Interviewer: How does a small protein grip a surface where oily methionines and aromatic rings lie among charged side chains and polar backbone groups? That is the problem at this site on a BLUF domain-containing protein from an unclassified Azospirillum.

The target sequence: MERLIIRSELISILPYDQIMQICFSSARLNMRSNITGFMVECGGVFIQSLEGTPNSLSKTFRRIVKDKRHHRIKRIFLNKNADSRIFGAWSMNMMFLDDQSLWQQAIGSLDAYDGFHERSHDAAFAIGVLMLSYRHACEKAQLSSTPSEDRCGQLPHPDQVLGA

The starting minibinder, 91 residues long: MPDILIRFRRSKRAWRAHIRWREKSRHVRRFLRSLLELRRREPSLKVEVRDDEVFIEIDPNDRELIRKVSQLILYHLFGMFDVEVILREED

Predicted starting complex, target first:
Amino acid sequence: MERLIIRSELISILPYDQIMQICFSSARLNMRSNITGFMVECGGVFIQSLEGTPNSLSKTFRRIVKDKRHHRIKRIFLNKNADSRIFGAWSMNMMFLDDQSLWQQAIGSLDAYDGFHERSHDAAFAIGVLMLSYRHACEKAQLSSTPSEDRCGQLPHPDQVLGA
Amino acid sequence: MPDILIRFRRSKRAWRAHIRWREKSRHVRRFLRSLLELRRREPSLKVEVRDDEVFIEIDPNDRELIRKVSQLILYHLFGMFDVEVILREED
Repeated sequence: MERLIIRSELISILPYDQIMQICFSSARLNMRSNITGFMVECGGVFIQSLEGTPNSLSKTFRRIVKDKRHHRIKRIFLNKNADSRIFGAWSMNMMFLDDQSLWQQAIGSLDAYDGFHERSHDAAFAIGVLMLSYRHACEKAQLSSTPSEDRCGQLPHPDQVLGA
Repeated sequence: MPDILIRFRRSKRAWRAHIRWREKSRHVRRFLRSLLELRRREPSLKVEVRDDEVFIEIDPNDRELIRKVSQLILYHLFGMFDVEVILREED
């Protein structure tokens, strides 16, 4: 199983319902391909994770590249030997992080908020933001953030997450 | 029919969401509970609940409330269901 992390930028400022439609469209297609994932949006930057077979992720990535609503699409991380799904609660879901209050609730610190556009190019940082946001979303949805990554009352710091 | 159908309508007068479900699942019940709790704190949030649907209306300039409701939809209604989203822009 593979885990792929993609960074991209929206071409224009979109209302929340249009961003949600992007997420819903991805989830429908991912469900049919046994893909799970999670994404965050902040300041027009998307970071998303995808987990599935090499063939399904390859097809999905080609589709993502053709979506005209974003550009500067880059695969910033690939694990070809993922043993489990880290972002397995949904076929795709997301958090909006373009509000300081939500950022503070999910991430716990505003230190990186203003620098997100630049720092999101770094895979370790991007994965950390995804993992913290994913765990927060699972908590709010009353879902387990499993499998086997539960560290009993501890969440990895965004700058220190490299094992995804 | 999908498990959940969400129709957004956005105009200069209102941001509206119309959500219909095939079954009032545990996830739908959690969404409605969270939505009604939010309404108690945000009197400007208009919510009308019926047997198999809910209507939501927000001032289109209240971006924070729109984001809060949008995030509740994402937390509770999505990712594990066959969900369809329809967008309509007016004006």

Designer: Every structure and binding outcome here is computed rather than measured. Each variant makes one change to the running best and is compared with it.

Interviewer: True or false: R30G, in the binder's first helix, weakens binding.

Designer: False, predicted binding strengthens, and R30G is carried forward. The arginine rests against target Q142 and hydrogen-bonds to it, while glycine makes no lasting contact. The contacts don't explain the gain.

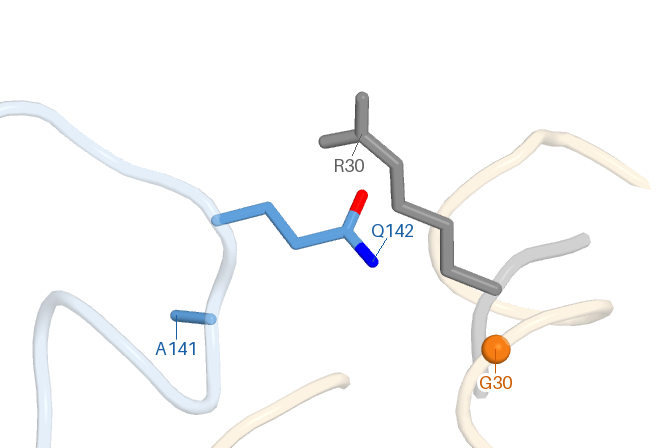
R30G, with the old side chain in gray, the new residue in orange, and target A141 and Q142 in blue. Dashes in these pictures mark polar contacts in a single prediction; the text follows the consensus of the predictions, so the two can differ.

Interviewer: Suppose someone swaps in E84D, on the fifth strand. Is that an upgrade?

Designer: No, the prediction is a wash, so E84 stays. Glutamate has no stable partner on the target, and the shorter aspartate, with the same charge, only grazes target R28.

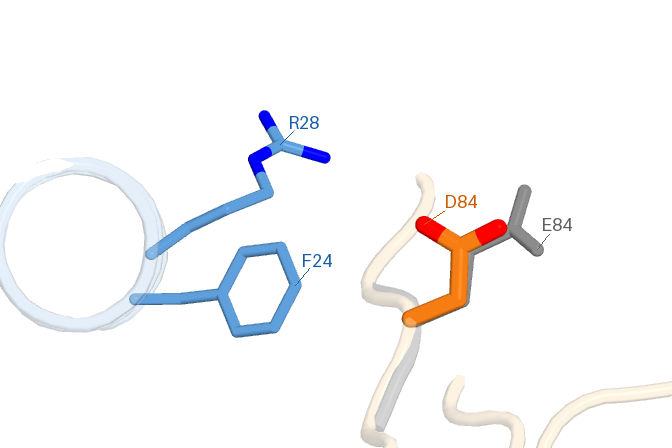
E84D, with target F24 and R28.

Interviewer: E23Q, in a loop: good idea or bad idea?

Designer: Neither, really. Modelled binding holds steady. Neither the acid nor the neutral amide engages the target, and E23 remains.

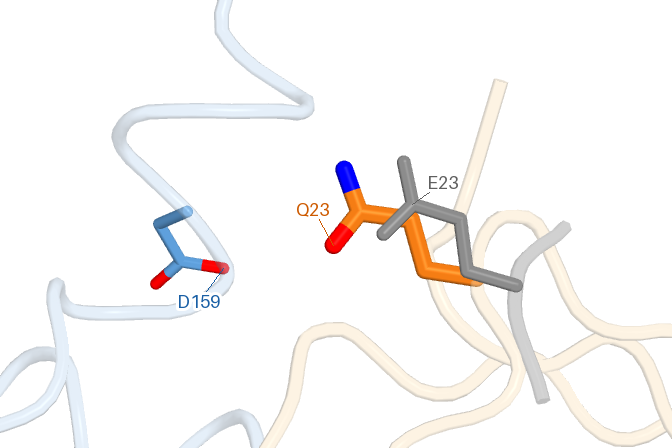
E23Q, with target D159.

Interviewer: True or false: L87Y, on the fifth strand, makes a weaker binder.

Designer: True, it is predicted to be weaker, so L87 stays. Leucine lies against target D17, Q18 and Q21. Tyrosine adds hydrogen bonds to the first two but leaves Q21, and binder I66 loses target Y16. Although binder W15 gains packing against target D17, the new contacts apparently don't repay the loss of leucine's fit.

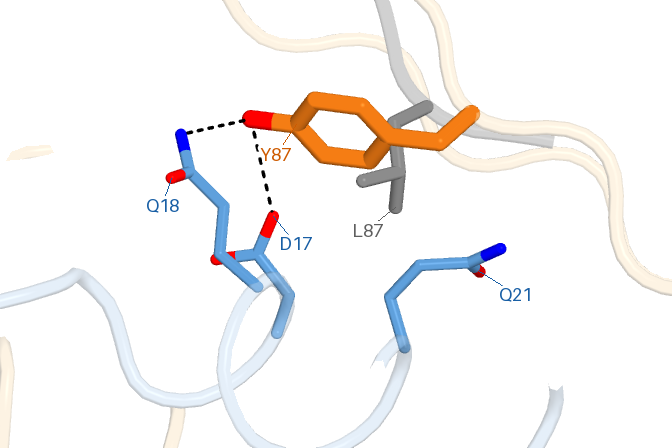
L87Y, with target D17, Q18 and Q21.

Interviewer: Would F78H, in the loop after the second helix, be an upgrade?

Designer: No, computed binding is about level, and the change is set aside. Histidine keeps phenylalanine's contact with target F24, adds target N93 and hydrogen-bonds to the backbone of target M92. Binder R67 also picks up target L102. The cost of burying a more polar ring may offset these gains.

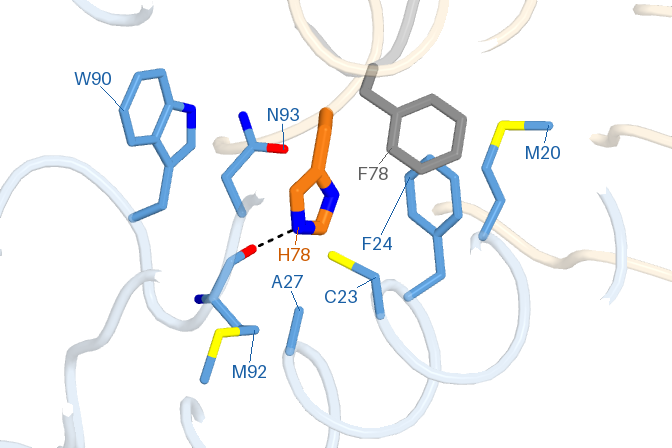
F78H, with target residues including F24, M92 and N93.

Interviewer: S70L, in the second helix: good or bad for binding?

Designer: Neither, by prediction, so S70 stays. Serine touches target M20, and leucine extends to target Y16 and D17 too. But binder I66 loses that Y16 and binder F8 loses that D17, so the extra bulk seems merely to redistribute packing.

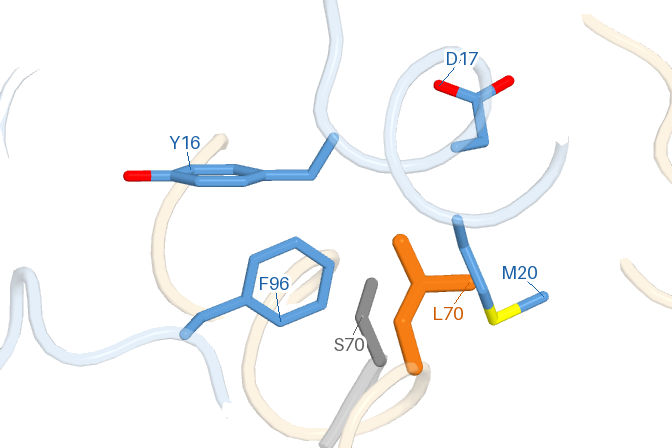
S70L, with target Y16, D17, M20 and F96.

Interviewer: True or false: R63M, in the same helix, weakens binding.

Designer: True, modelled binding falls, and R63 is kept. Both side chains lean on target Y16, so the contacts leave the drop unexplained.

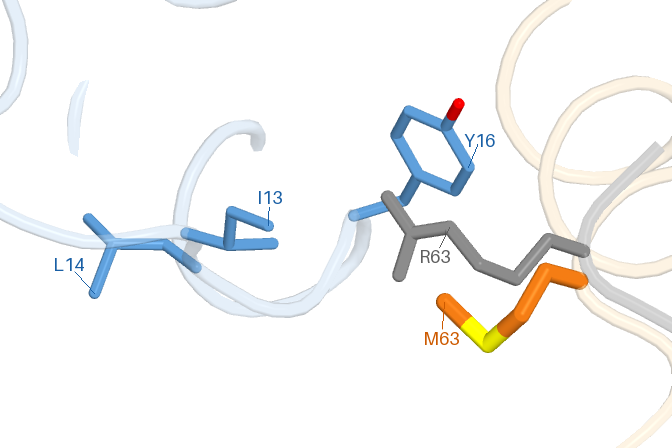
R63M, with target I13, L14 and Y16.

Interviewer: Suppose Y75Q goes in, further along that helix. An upgrade?

Designer: No, a predicted downgrade, so Y75 stays. Tyrosine spans target M95, A137 and K140, while glutamine keeps only K140. Two neighbouring hydrogen bonds also go, from binder Q71 to the target's M94 backbone and from the binder's L74 backbone to target N93. The broad ring probably covers nonpolar surface and helps seat the helix for those bonds.

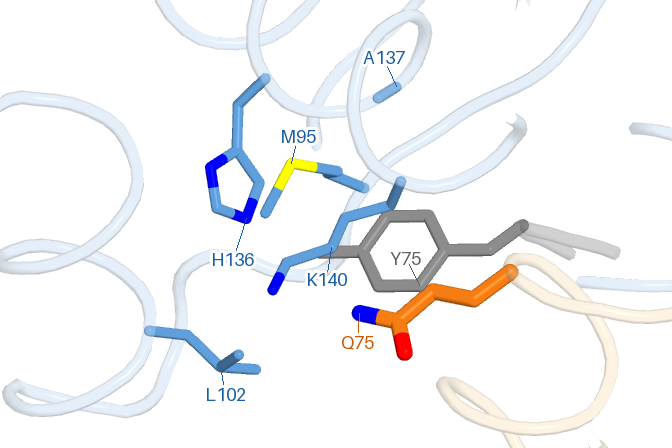
Y75Q, with target residues including M95, A137 and K140.

Interviewer: Is the loop change F81Y a good idea or a bad one?

Designer: Neither. Expected affinity holds, and F81 remains. Phenylalanine brushes target M31 and tyrosine brushes target L155 and P156, exchanging one marginal contact site for another.

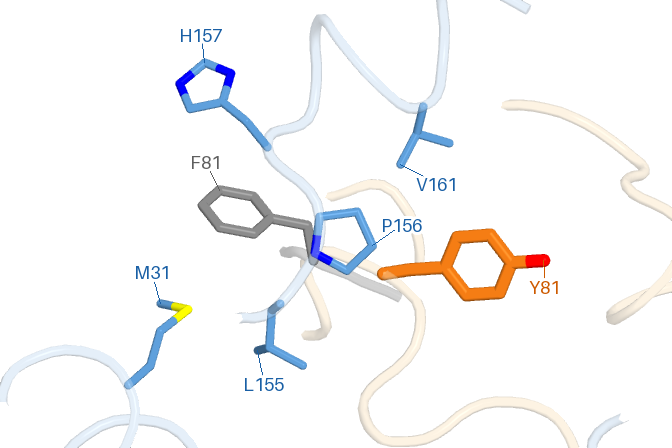
F81Y, with target residues including M31, L155 and P156.

Interviewer: True or false: H27F, in the first helix, loosens the binder's hold.

Designer: False; predicted binding barely shifts. Neither ring settles on the target, so the oilier one has no evident use at the interface. H27 stays.

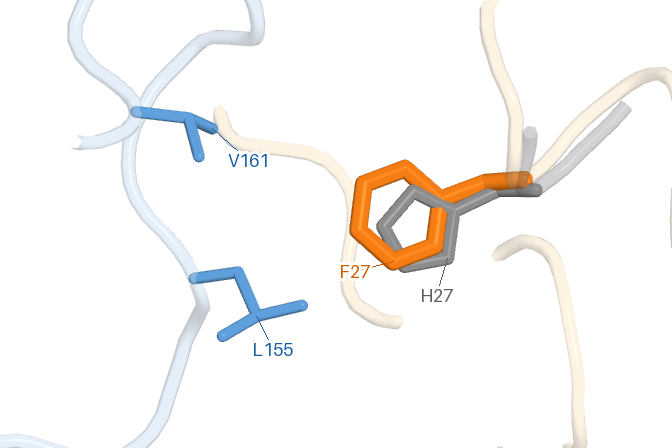
H27F, with target L155 and V161.

Interviewer: Would swapping in R10Y, on the first strand, be an upgrade?

Designer: No, it is computed as a downgrade, and R10 is kept. Arginine rests on target P15 and forms a salt bridge with target D17. Tyrosine trades both for a hydrogen bond to target Q18, apparently a poor substitute for packing and paired charges.

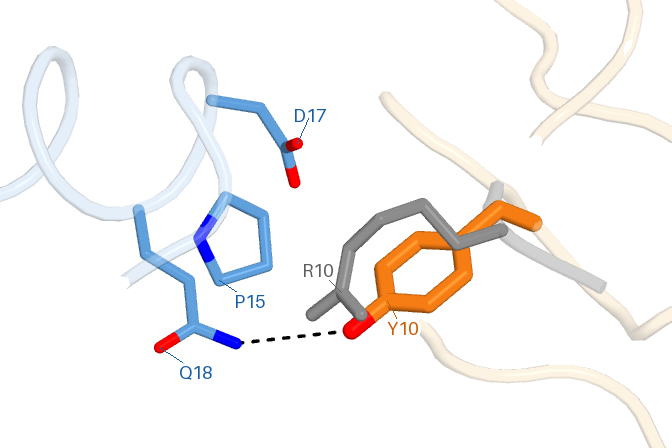
R10Y, with target P15, D17 and Q18.

Interviewer: R26E reverses a charge in the first helix. Good idea or bad?

Designer: Neither, as modelled binding stays much the same. Arginine only skims target A141 and Q142, so little seems lost when glutamate makes no contact. The running best keeps R26.

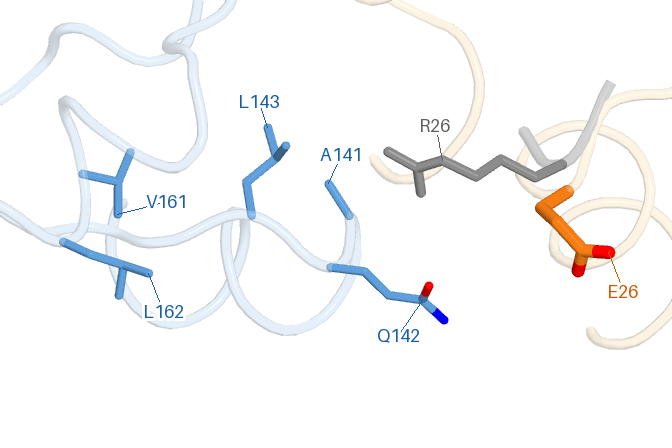
R26E, with target residues including A141 and Q142.

Interviewer: True or false: D3N, in a loop near the binder's start, weakens binding.

Designer: False; the prediction hardly moves. With or without its charge, this position has no persistent target contact, and D3 stays.

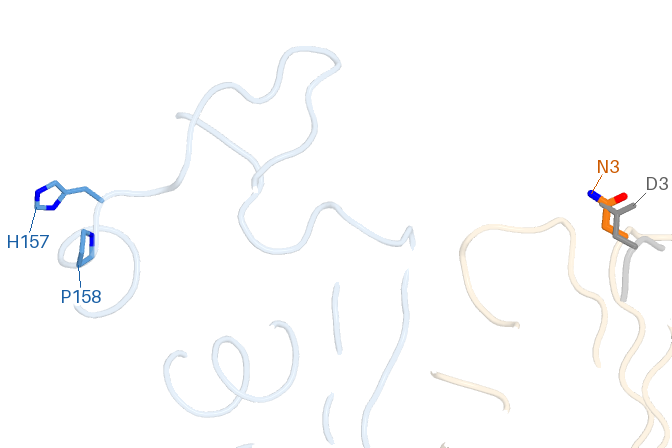
D3N, with target H157 and P158.

Interviewer: Suppose the second helix takes Q71R. Is that an upgrade?

Designer: No, a large downgrade in predicted binding, so Q71 stays. Glutamine hydrogen-bonds to the target backbone at M94 and F96 and nestles against target M95 and L102. Arginine keeps only L102 and adds a salt bridge to target D99. An amide can both donate and accept hydrogen bonds, whereas arginine's side chain only donates, which likely makes it a poor match for this strand.

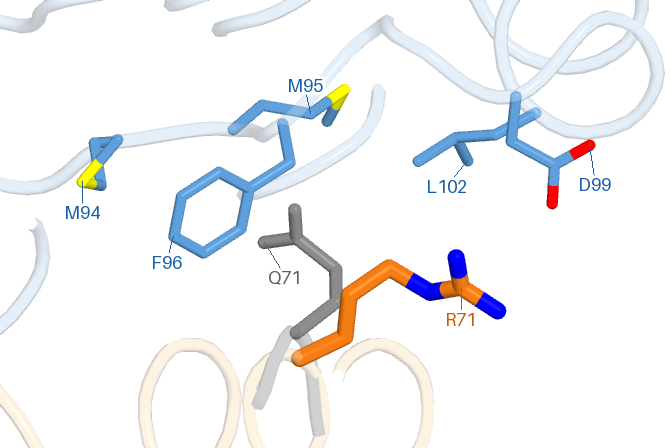
Q71R, with target M94, M95, F96, D99 and L102.

Interviewer: F78S, back in the loop after that helix: good idea or bad?

Designer: Good idea, predicted affinity rises, and F78S joins R30G in the running best. Serine retains phenylalanine's contact with target F24, adds target N93 and hydrogen-bonds to the target's M92 backbone, while its own backbone bonds to target W90. Binder I73 gains target F24, binder L74 gains target C23, and binder G79 pairs backbone to backbone with target S91, though binder W15 loses its hydrogen bond to target D17.

Histidine also reaches target M92 and N93 without a predicted benefit, so serine's advantage may be its small size, which could let its neighbours settle closer.

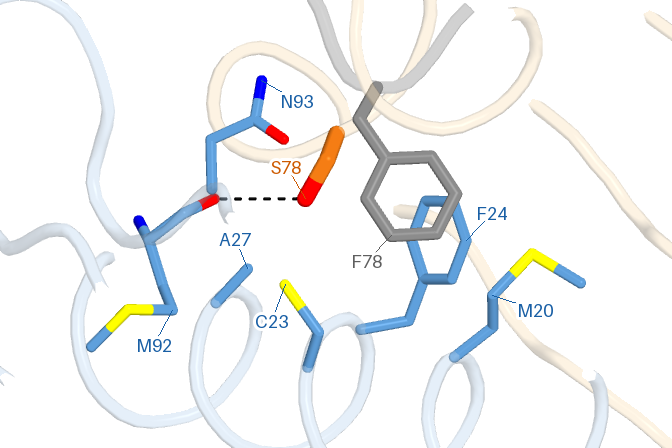
F78S, with target residues including C23, F24, M92 and N93.

Interviewer: True or false: E84D, on this new running best, weakens binding.

Designer: False; computed binding barely shifts, and E84 stays. Glutamate now grazes target R28, while aspartate packs against it and forms a salt bridge. Binder R10 also gains packing against target D17. Water may compete well enough for these charges that pairing them earns little.

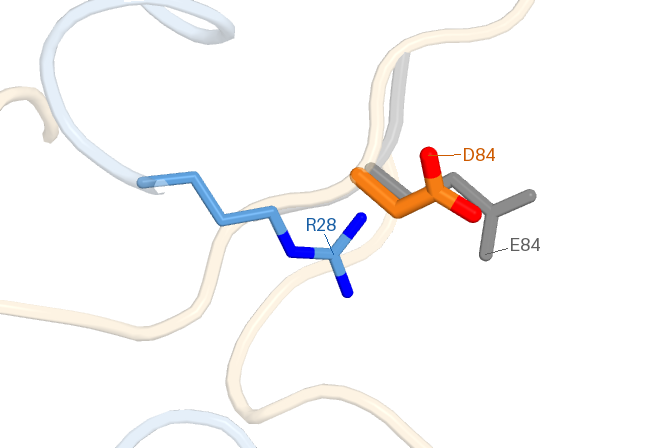
E84D, with target R28.

Interviewer: Would I6V, on the first strand, be an upgrade?

Designer: No, more of a wash in the prediction, so I6 remains. Isoleucine reaches target F24 and the shorter valine doesn't, but other binder residues cover that ring, which may make this contact dispensable.

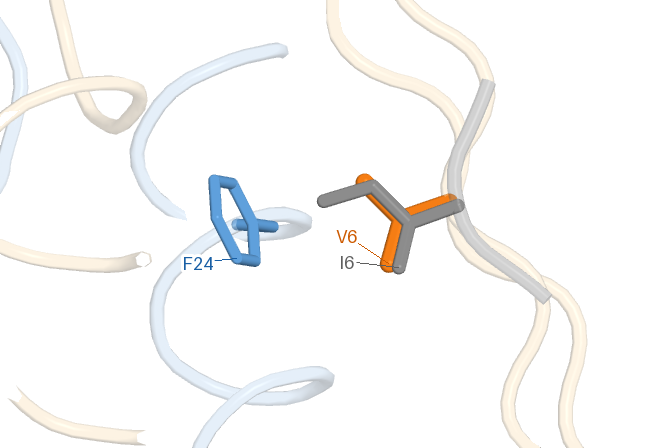
I6V, with target F24.

Interviewer: Which variant comes out best overall?

Designer: The one carrying R30G and F78S. It is predicted to bind far better than the starting design, and its interface is modelled with confidence.

Its sequence: MPDILIRFRRSKRAWRAHIRWREKSRHVRGFLRSLLELRRREPSLKVEVRDDEVFIEIDPNDRELIRKVSQLILYHLSGMFDVEVILREED

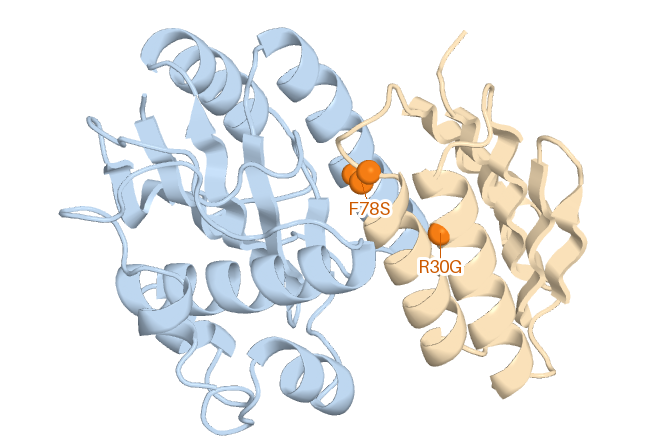
The final complex, with the target in pale blue, the binder in pale orange, and the changes R30G and F78S marked by orange spheres.

Interviewer: What does this target want from a binder?

Designer: The predictions favor a helix that satisfies the target's backbone while covering the oily surface beside it. That means an amide at binder position 71 for the backbone of target M94 and F96, and a broad ring at 75 against target M95, A137 and K140. Nonpolar binder I73 and L74 cover target M20 and F24, though no variant tests them.

Around that core, they favor arginine at binder position 10 for target D17, arginine over methionine at 63, leucine over tyrosine at 87 and a small polar residue at 78. Glycine is preferred to arginine at 30, for reasons the contacts don't reveal. They give little reward for altering residues that scarcely meet the target, and they disfavor giving up backbone hydrogen bonds or fitted packing to gain a new salt bridge or side-chain hydrogen bond.